# Antibody variants against Vibrio FlaI

Our target is the Vibrio flagellar rod protein FlaI: MHLRSEFEQLLDVFCEVNHNMSDCLIQEEIDTEEITSLVDTREQLLQKLLQLISQNGQLASLDKWQNAIEETQAIAGLMQEKTNQIGLSLRKYQHGKRSVQQYRKFI

We start from this antibody Fv, each chain numbered sequentially: VH: EVQLVQSGAEVKKPGSSVKVSCKASGYTFTSGTIHWVRQAPGQGLEWIGEIFPILDTANYNQKFKDRATLTVDKSTSTAYMELSSLRSEDTAVYYCARSNLRGEKRHAFDIWGQGTLVTVSS VL: DIQMTQSPSSVSASVGDRVTITCKASQGNYKKLAWYQQKPGKSPKLLIYAANNLQSGVPSRFSDSGSGTDFTLTISSLQPEDFATYFCQQKYKGVWTFGGGTKVEIK

All the structures and binding outcomes here are computed, and none is measured.

## Candidate 1

We begin with heavy phenylalanine 52 to isoleucine and light glycine 94 to tyrosine. Phe52 grazes target Thr41, while Gly94 has no stable contact.

The ranking hardly moves, so the starting design remains our incumbent. Light Tyr94 and Asn29 gain hydrogen bonds to target Asp40 and Asp31 respectively, and heavy Ile52 makes no lasting contact. Extra hydrogen bonds need not bring a net gain.

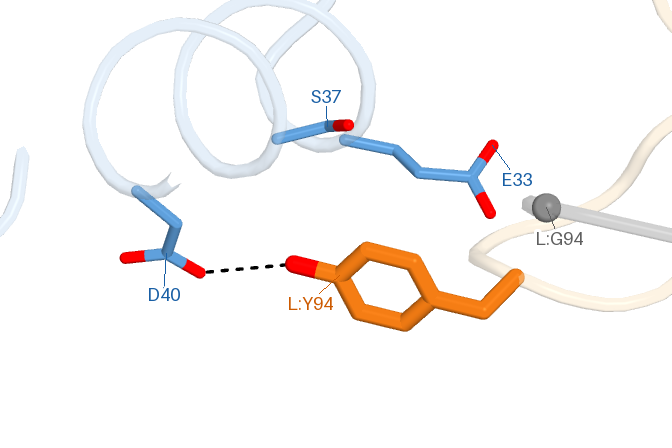
Light glycine 94 to tyrosine near target Glu33, Ser37 and Asp40, with the old residue gray, the new orange and the target blue. Here and below, any dashes link polar atoms that lie close in one sampled model; the discussion ignores those that don't recur across predictions.

## Candidate 2

Now take heavy phenylalanine 52 to asparagine with heavy arginine 106 to serine. Phe52 brushes target Thr41; Arg106 lies against Asn20 and forms a salt bridge with Glu34.

Predicted affinity falls sharply, and no reliable pose emerges. Losing the salt bridge is a plausible cause, but we cannot separate the mutations.

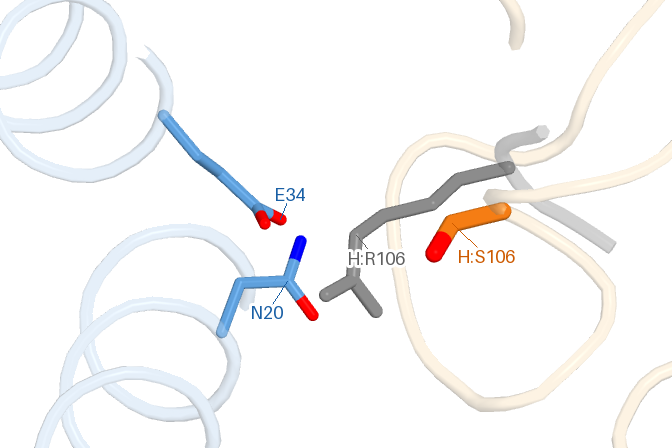
Heavy arginine 106 to serine, with target Asn20 and Glu34.

## Candidate 3

In the light chain, we change lysine 31 to proline and lysine 32 to glycine. Lys31 just reaches target Gln27, and Lys32 pairs with the acidic Asp31 and Glu34.

This candidate ranks far lower and cannot be placed confidently. Lost charge pairing, an altered loop shape or both could be responsible.

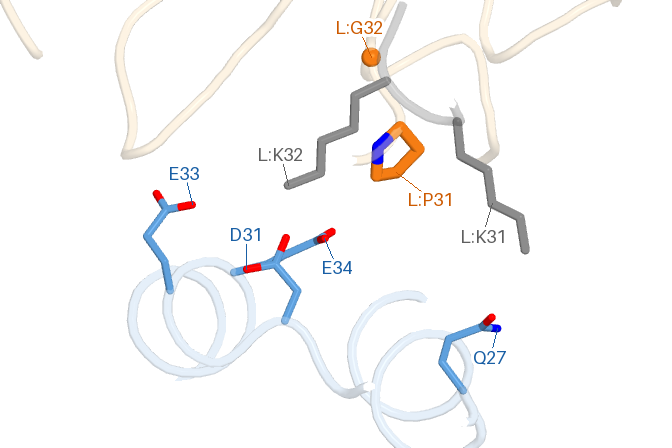
Light lysine 31 to proline and lysine 32 to glycine, overlaid on the earlier pose beside target Gln27, Asp31, Glu33 and Glu34.

## Candidate 4

Next come heavy arginine 102 to glutamine and light lysine 93 to asparagine. The old residues rest against target Glu16 and Glu33 respectively.

The pair is predicted to bind worse, with an uncertain pose. Each mutation removes a positive charge beside a glutamate, which may matter, though not necessarily at both positions.

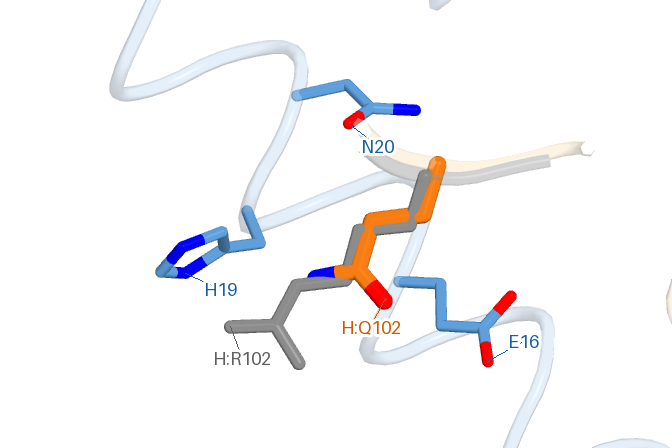
Heavy arginine 102 to glutamine, with target Glu16, His19 and Asn20.

## Candidate 5

Here we combine heavy threonine 57 to serine with light lysine 32 to alanine. Thr57 skims target Gln44, while Lys32 bridges to Asp31 and Glu34.

Predicted affinity falls, and we have no dependable pose. I suspect the missing lysine charge more than the modest threonine change, although neither is tested alone.

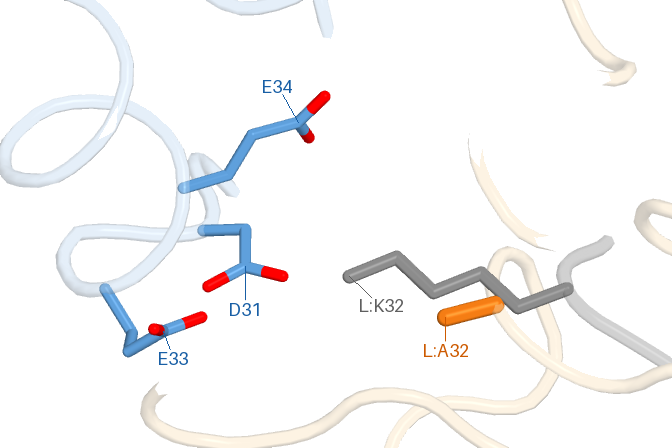
Light lysine 32 to alanine, with target Asp31, Glu33 and Glu34.

## Candidate 6

Consider heavy lysine 105 to arginine and light lysine 93 to glycine. Lys105 has no consistent partner, and Lys93 leans on target Glu33.

This one ranks about level, so we keep the incumbent. Arg105 remains unengaged, while Gly93 hydrogen-bonds to Glu33 through its backbone. Light Lys93 therefore looks dispensable, pointing toward heavy Arg102 as the costlier loss in candidate 4.

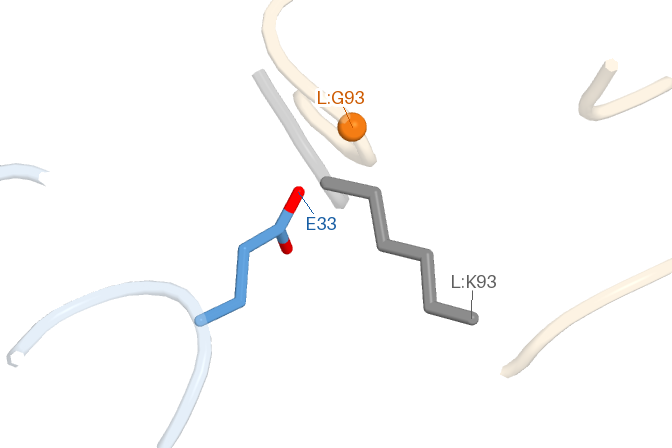
Light lysine 93 to glycine, with target Glu33.

## Candidate 7

We turn to heavy serine 31 to arginine and light glycine 94 to lysine. Neither old residue holds a steady contact with FlaI.

Predicted affinity rises sharply, and both mutations enter the incumbent. Arg31, in the first heavy binding loop, settles against target Glu16 and forms a salt bridge; Lys94 only grazes Ser37. The arginine looks the likelier contributor, but both add positive charge near an acidic surface.

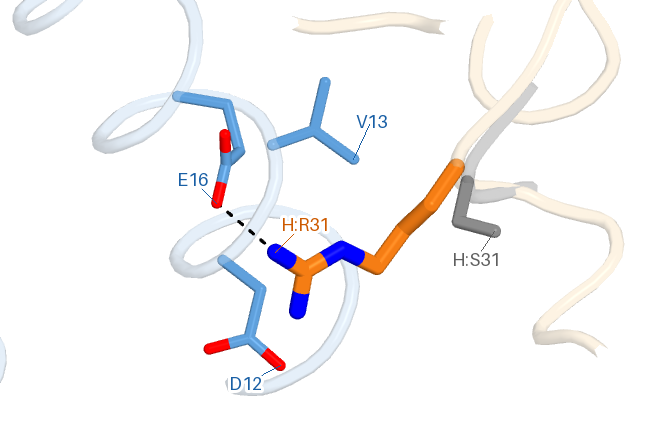
Heavy serine 31 to arginine, with target Asp12, Val13 and Glu16.

## Candidate 8

Our next mutation is heavy asparagine 100 to valine, in the third heavy loop. Asn100 has no persistent target contact.

The candidate ranks higher and becomes the incumbent. Valine has no such contact either, so the contacts leave this unexplained. Perhaps it helps shape the loop.

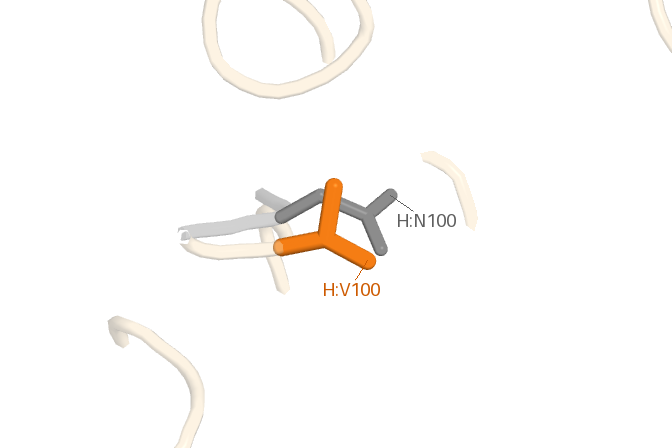
Heavy asparagine 100 to valine, with no target residue close enough to draw.

## Candidate 9

Further along that loop, we try heavy glycine 103 to asparagine. The glycine backbone hydrogen-bonds to target Asn20.

The result is predicted to bind worse. That bond survives, but neighbouring heavy Arg102 loses its packing against target Glu16. Glycine may permit a loop shape that a side chain disturbs.

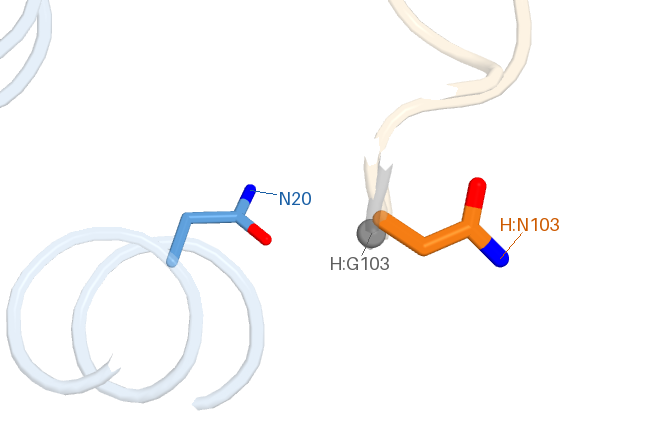
Heavy glycine 103 to asparagine, with target Asn20.

## Candidate 10

Now we pair heavy phenylalanine 52 to leucine with light tryptophan 96 to tyrosine. In the incumbent, Phe52 sits against target Val13 and Thr41, and Trp96 has no regular contact.

Predicted affinity rises, and we carry both forward. Leu52 merely brushes Thr41, and Tyr96 stays unengaged. The contacts do not explain the gain, though smaller residues might let nearby loops settle.

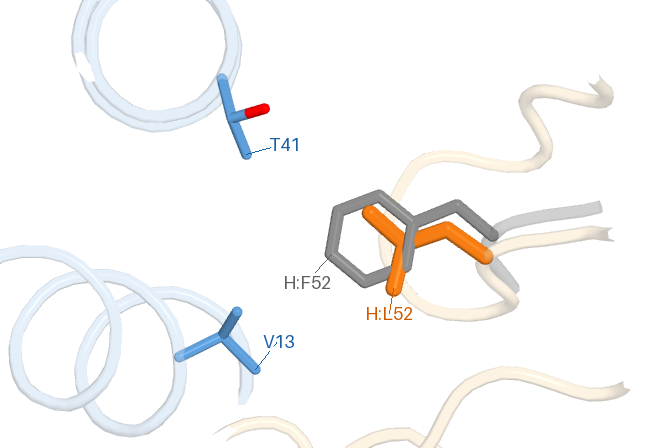
Heavy phenylalanine 52 to leucine, with target Val13 and Thr41.

## Candidate 11

Take heavy arginine 102 to serine with heavy glycine 103 to lysine. Arg102 now lies against target Glu16 and His19, with a salt bridge to the first and a hydrogen bond to the second. Gly103 bonds to Asn20.

The candidate ranks lower. Ser102 scarcely reaches Glu16 and Asn20. Lys103 keeps the backbone bond and meets target Asp23, while heavy His107 gains a hydrogen bond to Glu34. Moving the charge one position apparently cannot replace the arginine and glycine pair.

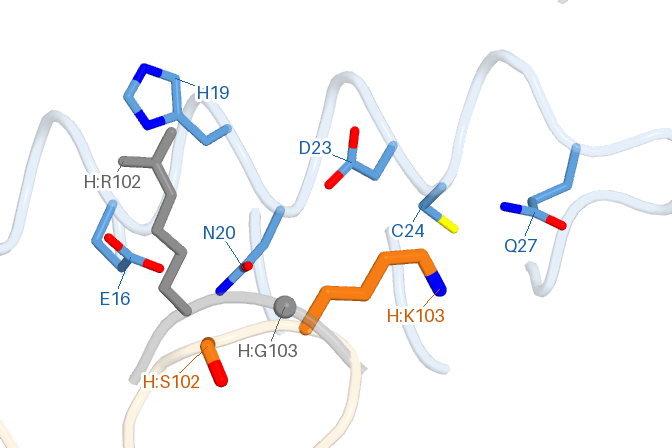
Heavy arginine 102 to serine and glycine 103 to lysine, near target Glu16, His19, Asn20 and Asp23.

## Candidate 12

We next change heavy leucine 55 to methionine and heavy glycine 103 to alanine. Leu55 nestles against target Gln44, Leu45 and Lys48; Gly103 has its Asn20 bond.

Predicted affinity falls steeply. Both positions keep their partners, and Ala103 adds packing against Asn20. Heavy Thr30 gains a hydrogen bond to target Gln9, and light Lys91 a salt bridge to Glu34. However, heavy Ile54 loses target Gln9, and heavy Arg102 loses His19. The loops may be shifting unfavorably, though the contacts hardly explain so large a drop.

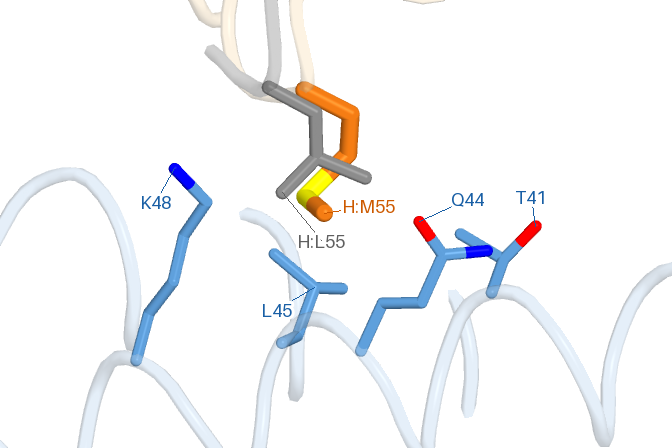
Heavy leucine 55 to methionine, with target Thr41, Gln44, Leu45 and Lys48.

## Candidate 13

Here we have heavy arginine 102 to tyrosine and heavy glycine 103 to aspartate. Recall that Arg102 engages target Glu16 and His19, and Gly103 engages Asn20.

This variant is predicted to bind far worse. Tyr102 keeps the His19 contacts but loses Glu16. The Asn20 bond persists, and heavy His107 gains a hydrogen bond to target Glu34. Trading positive charge for negative probably suits this acidic surface poorly, and losing glycine may compound it.

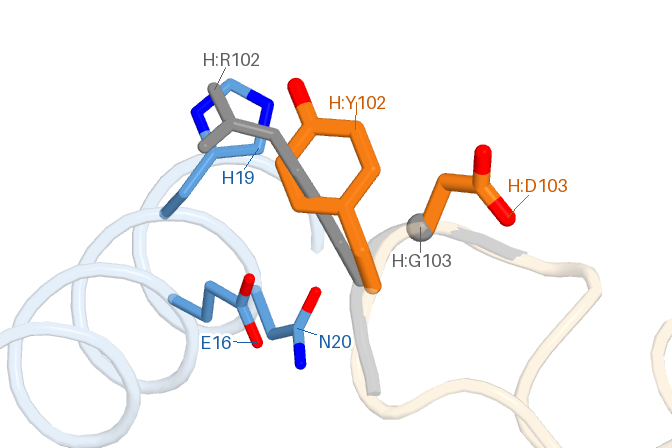
Heavy arginine 102 to tyrosine and glycine 103 to aspartate, with target Glu16, His19 and Asn20.

## Candidate 14

Consider heavy threonine 30 to serine with heavy leucine 55 to arginine. Thr30 lightly contacts target Gln9 and Val13, while Leu55 rests on Gln44, Leu45 and Lys48.

The pair ranks far lower, without a trustworthy pose. Arginine may fit poorly beside hydrophobic Leu45 and positive Lys48, although the serine could contribute too.

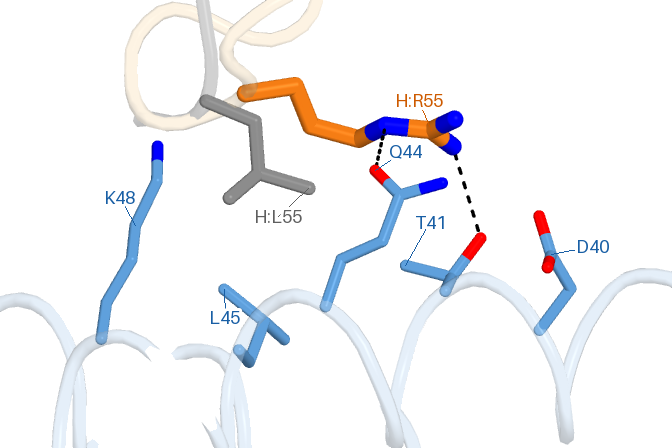
Heavy leucine 55 to arginine, near target Gln44, Leu45 and Lys48.

## Candidate 15

Now we change heavy arginine 106 to leucine. Arg106 contacts target Asn20 and pairs its charge with Glu34.

Predicted affinity falls. Leucine only skims those partners, and heavy Arg102 loses its salt bridge to target Glu16. Heavy His107 picks up a hydrogen bond to Glu34, apparently too little to replace the charge pairing.

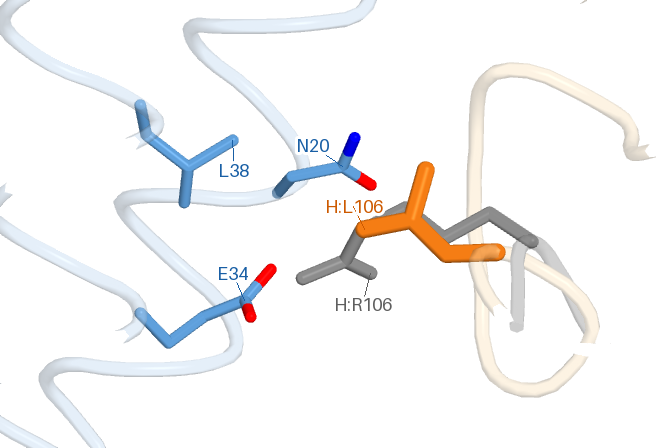
Heavy arginine 106 to leucine, with target Asn20, Glu34 and Leu38.

## Candidate 16

In the second heavy loop, we try isoleucine 54 to tyrosine. Ile54 tucks among target Gln9, Leu10, Val13 and Leu45.

This candidate ranks lower. Tyr54 retains only Val13, suggesting that its larger ring fits this mostly hydrophobic patch poorly.

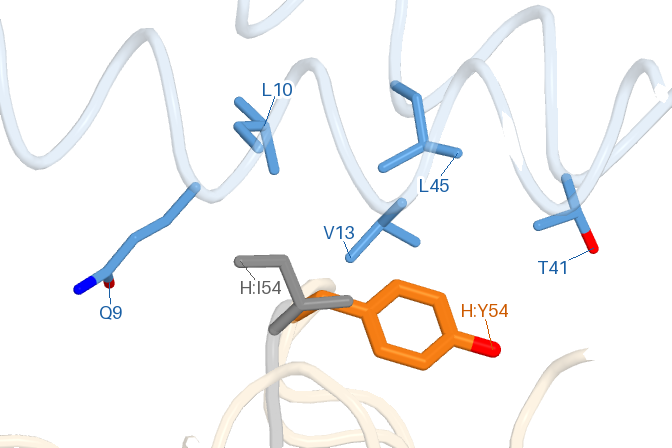
Heavy isoleucine 54 to tyrosine, near target Gln9, Leu10, Val13 and Leu45.

## What FlaI asks of a binder

Our best design carries heavy Arg31, Leu52 and Val100 with light Lys94 and Tyr96. It has a confidently modelled interface and is predicted to bind far better than the start.

Here is its sequence: VH: EVQLVQSGAEVKKPGSSVKVSCKASGYTFTRGTIHWVRQAPGQGLEWIGEILPILDTANYNQKFKDRATLTVDKSTSTAYMELSSLRSEDTAVYYCARSVLRGEKRHAFDIWGQGTLVTVSS VL: DIQMTQSPSSVSASVGDRVTITCKASQGNYKKLAWYQQKPGKSPKLLIYAANNLQSGVPSRFSDSGSGTDFTLTISSLQPEDFATYFCQQKYKKVYTFGGGTKVEIK

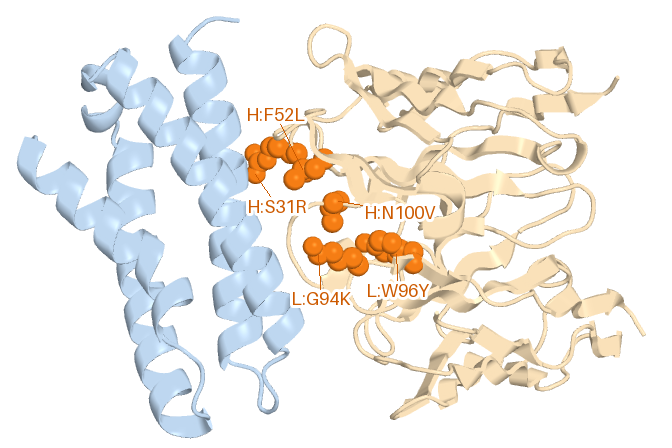
The final complex, with the target pale blue, the binder pale orange and side chains that differ from the start as orange spheres.

The predictions favor positive side chains facing the target's acids: heavy Arg31 at Asp12 and Glu16, heavy Arg102 at Glu16 and nearby His19, heavy Arg106 at Glu34, and light Lys32 at Asp31 and Glu34.

They also favor branched hydrophobic residues against the target's helices, with heavy Ile54 and Leu55 covering the patch around Leu10, Val13 and Leu45. Heavy Leu101 and Gly103 hold target Asn20 through their backbones, and every candidate replacing that glycine ranks lower.

On this evidence, avoid removing those salt bridges, adding negative charge to the third heavy loop, or putting bulk or charge on the hydrophobic patch. Since many mutations come in pairs, the clearest support is for the positions tested alone: heavy Ile54, Val100, Gly103 and Arg106.